Client: The target is a lipocalin-like domain-containing protein from Prevotellaceae: MARFFKYFLFSLFAIHFSILISSCQEGREAGDLLGQWRMDHTDSKYISFSGSIVWIKDLNMGGVNGNFQHIGDSLFIQCYSEKAEKTDTTLVEESFGFKPFNNIRVKIAALDNDQLVITKGSQTWSLHKY

The starting binder is a nanobody, numbered sequentially along its chain: QVQLVESGGGLVQPGGSLRLSCAASGFTLSKYVMTWVRQAPGKGPEWIATITKKGKTNYADSTKGRFTISRDNAKNTLYLQMTSLKPEDTALYYCARIDPGLTSLEYFKYRGPGTQVTVSS

Consultant: All structures and binding effects here are computed, and would need experiments to confirm them.

Client: The first round is Lys54His, in the binder's CDR2. Is that version a better binder than the starting template?

Consultant: No, they're predicted to be on par, so the template stays. Lysine's salt bridge with target Asp114 becomes a hydrogen bond from histidine, which suggests that a full positive charge is dispensable here.

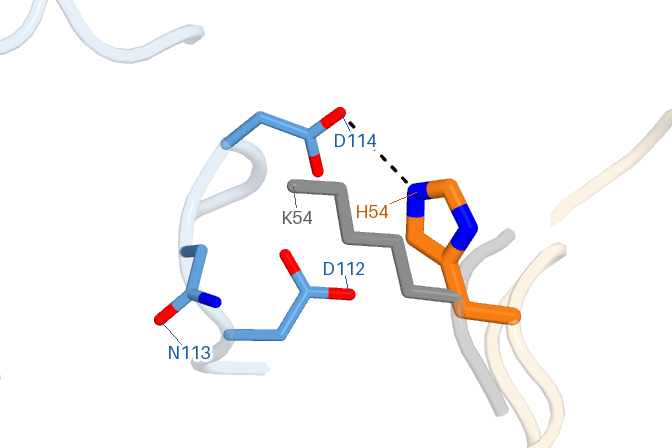
Lys54His beside target Asp112, Asn113 and Asp114, with the old side chain gray, the new one orange and target residues blue. These views use one predicted model apiece and draw its polar contacts as dashes; a bond that most other predictions lack is treated as absent in the text.

Client: Does Glu106Asp, in CDR3, improve binding?

Consultant: No, it makes predicted binding worse. Glutamate only grazes target Ser122, and the shorter aspartate has no lasting contact. Elsewhere, binder Trp47 and Asp61 lose target Asp73, while Asp61 gains a salt bridge to target Lys107 and binder Thr52 meets target Ala110. The cost may lie in that rearrangement.

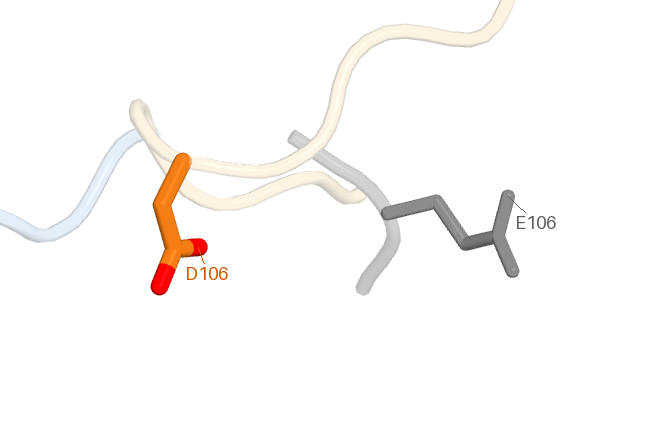
Glu106Asp, with the old binder laid onto the new pose and no target residue close enough to draw.

Client: How does Ile98Asp, also in CDR3, affect the bound state?

Consultant: The modelled complex is greatly destabilised. Isoleucine rests against target Val117 and Thr124, whereas the variant cannot be placed reliably. Aspartate probably removes hydrophobic packing and puts a charge where it is costly to shield from water.

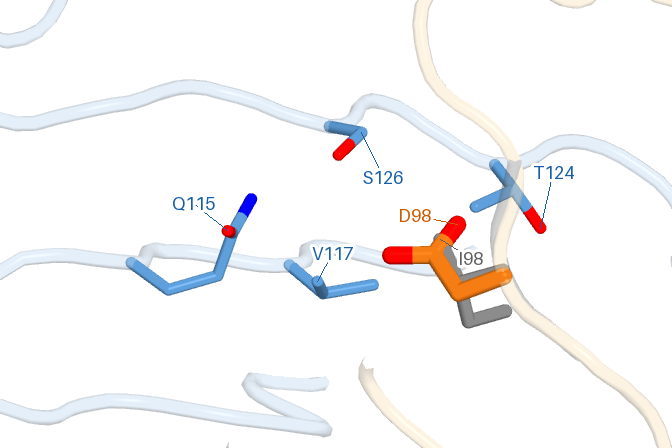
Ile98Asp laid onto the earlier pose, with target Gln115, Val117, Thr124 and Ser126.

Client: Is Ser104Ala, further along CDR3, worth pursuing?

Consultant: No, it's predicted to bind far worse, with no clear docking position. Serine has no persistent contact with the target, so the contacts don't explain this. Its hydroxyl might help shape the loop.

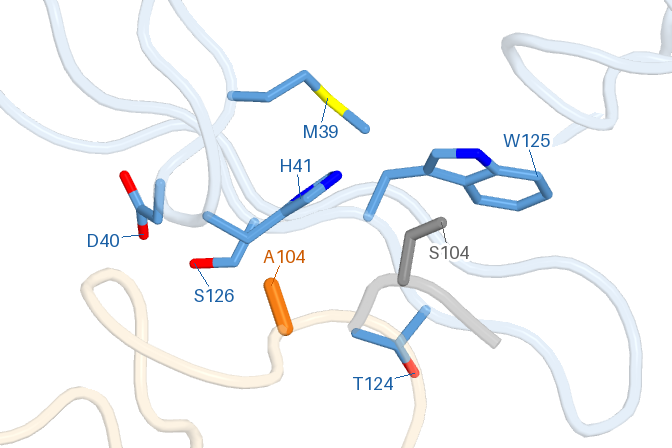
Ser104Ala laid onto the earlier pose, with target Met39 to His41 and Thr124 to Ser126.

Client: Is the Val33Ser version, changed in CDR1, a better binder than the template?

Consultant: No, it's expected to be a much poorer one. Valine lies against target Gln115, and with serine no dependable arrangement emerges. A smaller, polar side chain probably cannot supply the same packing.

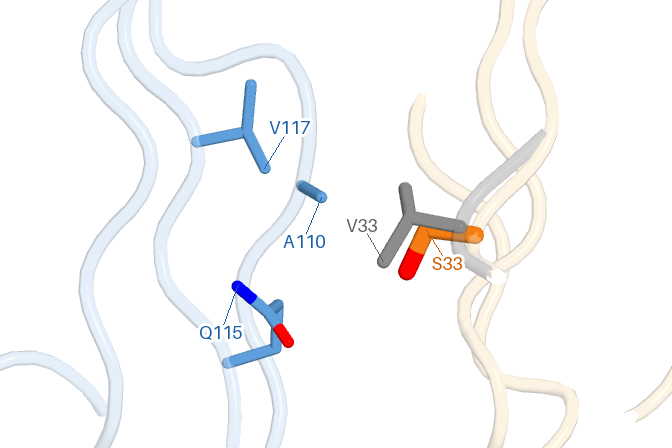
Val33Ser laid onto the earlier pose, with target Ala110, Gln115 and Val117.

Client: Does Thr50Phe, in CDR2, improve binding?

Consultant: No, computed binding is far worse. Threonine sits against Ala109 on a target strand and hydrogen-bonds to its backbone. The variant has no reliable pose, plausibly because phenylalanine both lacks the hydroxyl and needs much more room.

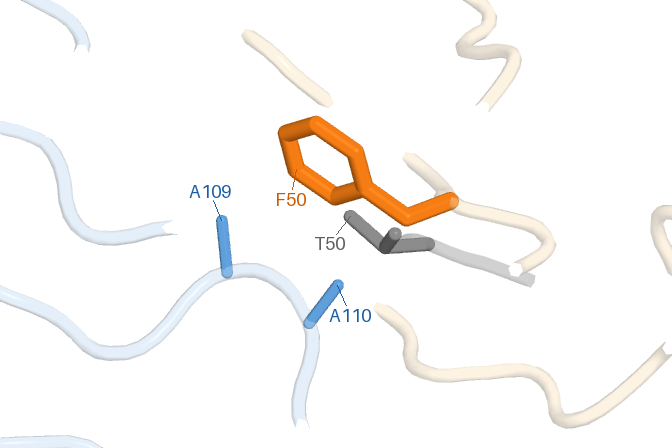
Thr50Phe beside target Ala109 and Ala110.

Client: What does Thr50Val do to the bound state?

Consultant: It's strongly destabilised in the prediction, and the placement is again uncertain. Valine is nearly threonine's shape, with a methyl in place of the hydroxyl. That points to the lost hydrogen bond to target Ala109, since bulk alone wouldn't account for this result.

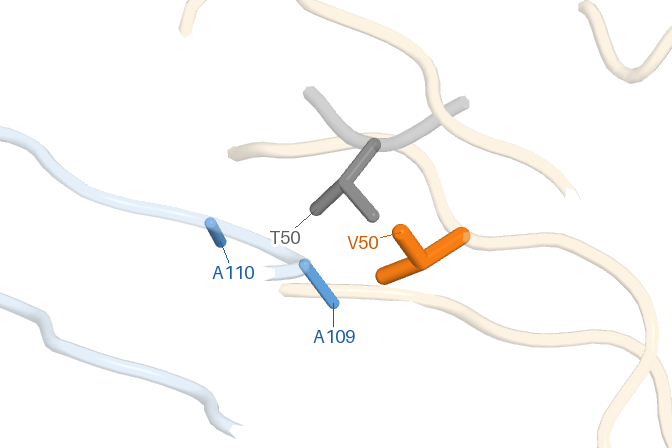
Thr50Val beside target Ala109 and Ala110.

Client: Is Leu105His, in CDR3, worth pursuing?

Consultant: No, its predicted binding is much weaker. Leucine only brushes target Gln123, yet the histidine variant finds no convincing fit. So slight a contact doesn't explain so large a loss.

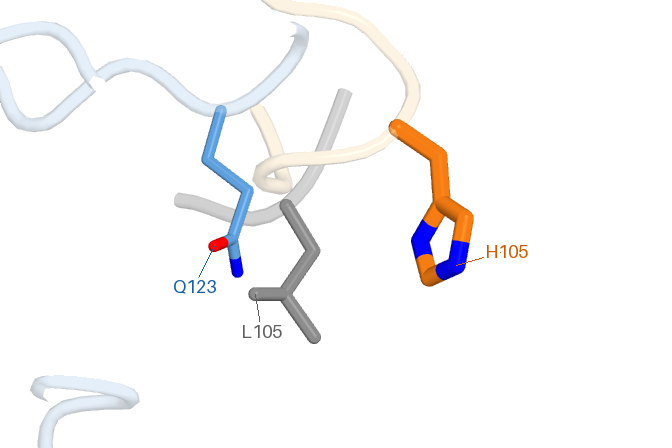
Leu105His laid onto the earlier pose, with target Gln123.

Client: Back in CDR2, does Thr50Met make a better binder than the template?

Consultant: No, a poorer one by prediction, with no trustworthy pose. Flexible methionine may be easier to accommodate than phenylalanine or valine, but its side chain cannot replace threonine's hydrogen bond to target Ala109 either.

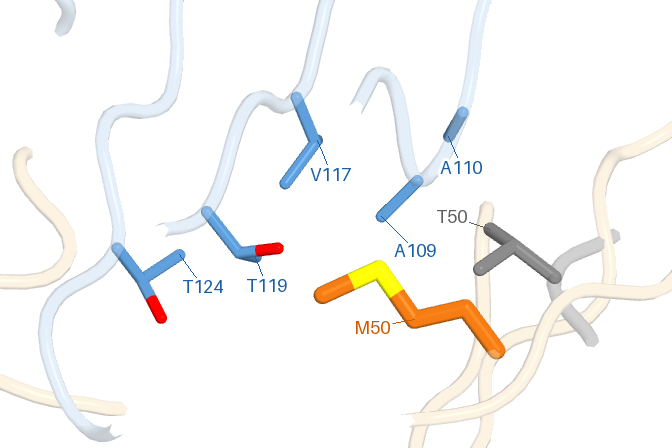
Thr50Met with target Ala109, Ala110, Val117, Thr119 and Thr124.

Client: Does Asn58Tyr, also in CDR2, improve binding?

Consultant: Yes, predicted binding improves greatly, and this becomes the template. Asparagine touches only target Ala109. Tyrosine spreads across target Asp73 and Ile108 through Leu111, and hydrogen-bonds to the Leu111 backbone. A broad ring with a polar tip seems well suited to this strand's nonpolar side chains and accessible backbone.

Other contacts move too. The salt bridge to target Asp114 passes from binder Lys54 to Lys53, and binder Thr52 gains target Ala110. Binder Trp47 trades target Asp73 for Thr119, and binder Asp61 loses its backbone hydrogen bond to Asp73.

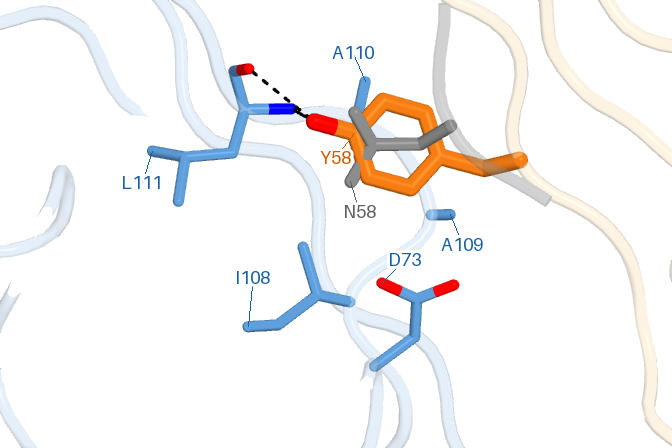
Asn58Tyr with target Asp73 and Ile108 to Leu111.

Client: How would you characterise the impact of Pro100Ala, in CDR3, on the bound state?

Consultant: It's heavily destabilised in the model, relative to the Tyr58 template. Proline contacts target Asp40 and His41, while alanine keeps only Asp40. Among other shifts, binder Tyr58 loses target Asp73, and the bridge to target Asp114 returns to binder Lys54. Alanine may give up proline's packing and rigidity without offering anything in exchange.

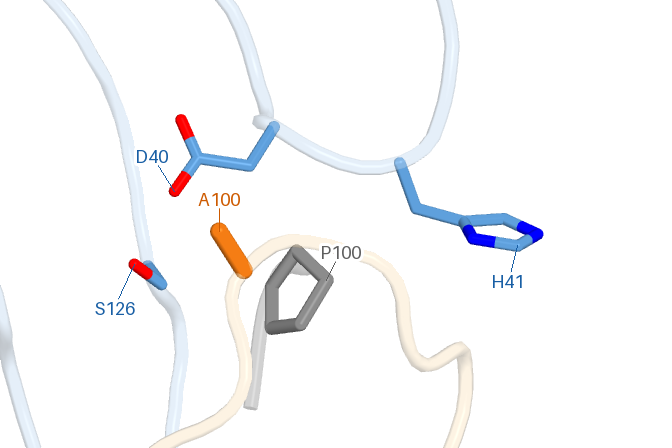
Pro100Ala with target Asp40, His41 and Ser126.

Client: Is the CDR2 variant Thr52Phe worth pursuing?

Consultant: No, it's expected to bind far worse. Threonine fits against target Ala110, and the variant has no well-defined position on the target. The ring is probably too large for that space.

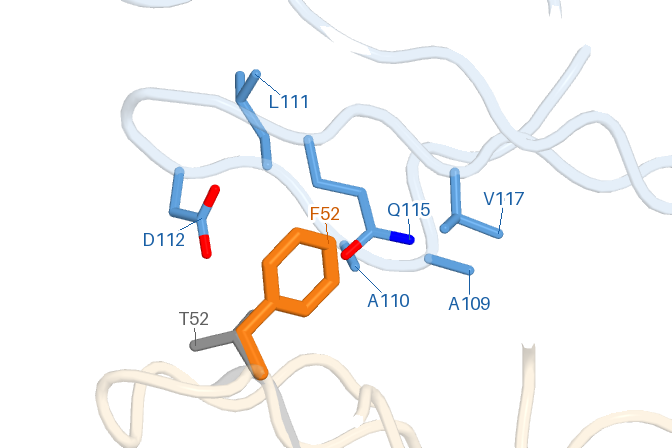
Thr52Phe laid onto the earlier pose, with target Ala109 to Asp112, Gln115 and Val117.

Client: Is the Pro100Glu version a better binder than the template?

Consultant: Yes, it's predicted to be better, and Glu100 joins Tyr58 in the template. Proline's contacts with target Asp40 and His41 give way to hydrogen bonds from the backbones of binder Glu100 and Gly101 to target Ser126. Removing proline may free the loop to meet that strand. But alanine removes it too and fares much worse, so glutamate presumably adds something these contacts don't reveal.

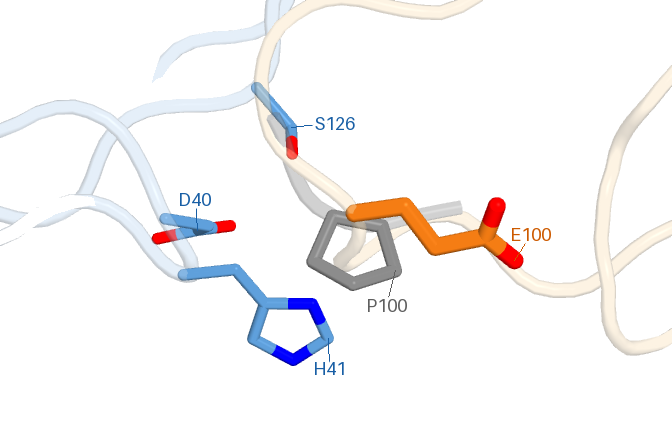
Pro100Glu with target Asp40, His41 and Ser126.

Client: Does Leu102Phe, in the same loop, improve binding?

Consultant: No, it makes modelled binding much worse. Leucine leans on target Trp125, whereas phenylalanine meets target Thr124 and the pose shifts. The binder's framework gains contacts, but its Val33, Thr52 and Lys53 lose target Gln115, Ala110 and Asp114, respectively. The bulkier ring may push the binder out of its earlier fit.

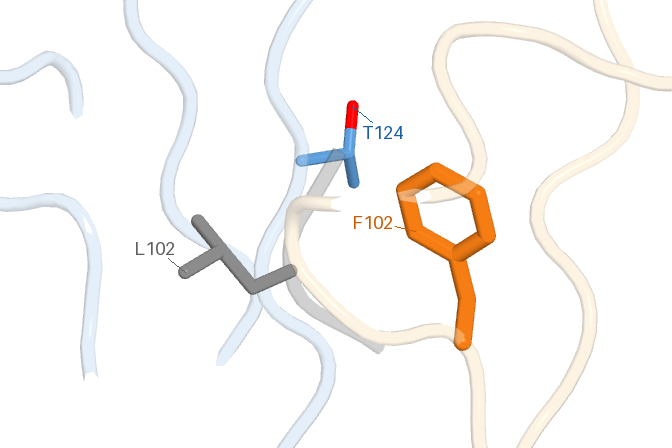
Leu102Phe beside target Thr124, with the old binder laid onto the new pose.

Client: What is the effect of Lys54Ser, in CDR2, on the bound state?

Consultant: Its predicted stability is about the same, so the template keeps lysine. Here Lys54 only skims target Asp112 and Asn113. Serine hydrogen-bonds to Asp112 through both backbone and side chain, but those bonds may merely replace ones to water.

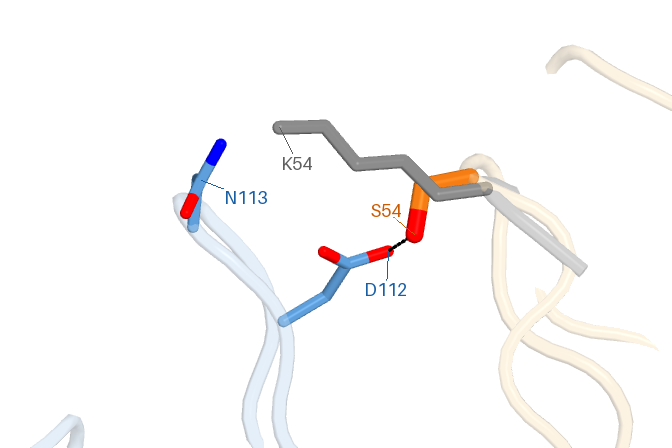
Lys54Ser beside target Asp112 and Asn113.

Client: Which design comes out best overall?

Consultant: The one carrying Asn58Tyr and Pro100Glu, which has a confidently modelled interface and is predicted to bind far better than the start: QVQLVESGGGLVQPGGSLRLSCAASGFTLSKYVMTWVRQAPGKGPEWIATITKKGKTYYADSTKGRFTISRDNAKNTLYLQMTSLKPEDTALYYCARIDEGLTSLEYFKYRGPGTQVTVSS

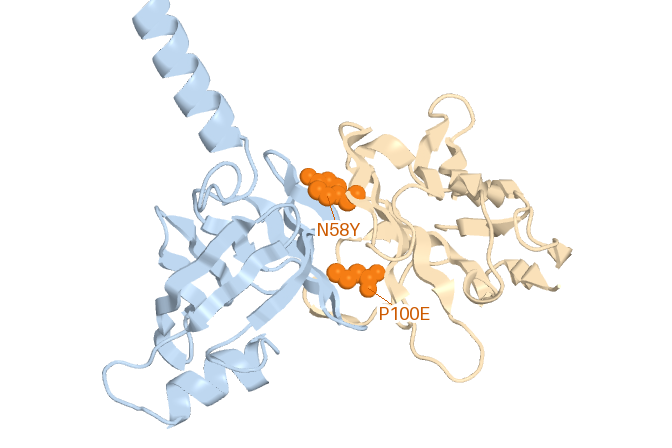
The whole final complex, with the target pale blue, the binder pale orange and the Asn58Tyr and Pro100Glu side chains as orange spheres.

Client: So what does this target want from a binder?

Consultant: The predictions favour a close fit along two target strands, with hydrogen bonds to their backbones. At target Ile108 to Leu111, that means tyrosine at binder position 58, the small, hydroxyl-bearing threonine at 50 and a compact residue at 52. Along target Ser122 to Ser126, the binder's CDR3 bonds through the backbones of Glu100, Gly101, Thr103 and Leu105, while its Leu102 rests on target Trp125.

They also favour nonpolar binder residues Val33 and Ile98 against target Gln115 and Val117. Salt bridges join binder Lys53 to target Asp114 and binder Asp61 to target Lys107, though no round changes either directly. Binder position 54 tolerates histidine or serine.

On the binder, the predictions argue against losing the hydroxyl at 50, phenylalanine at 52 or 102, small polar or acidic replacements at 33 and 98, and alanine at 100. They also favour keeping Ser104, Leu105 and Glu106: having little contact with the target does not make a residue safe to change.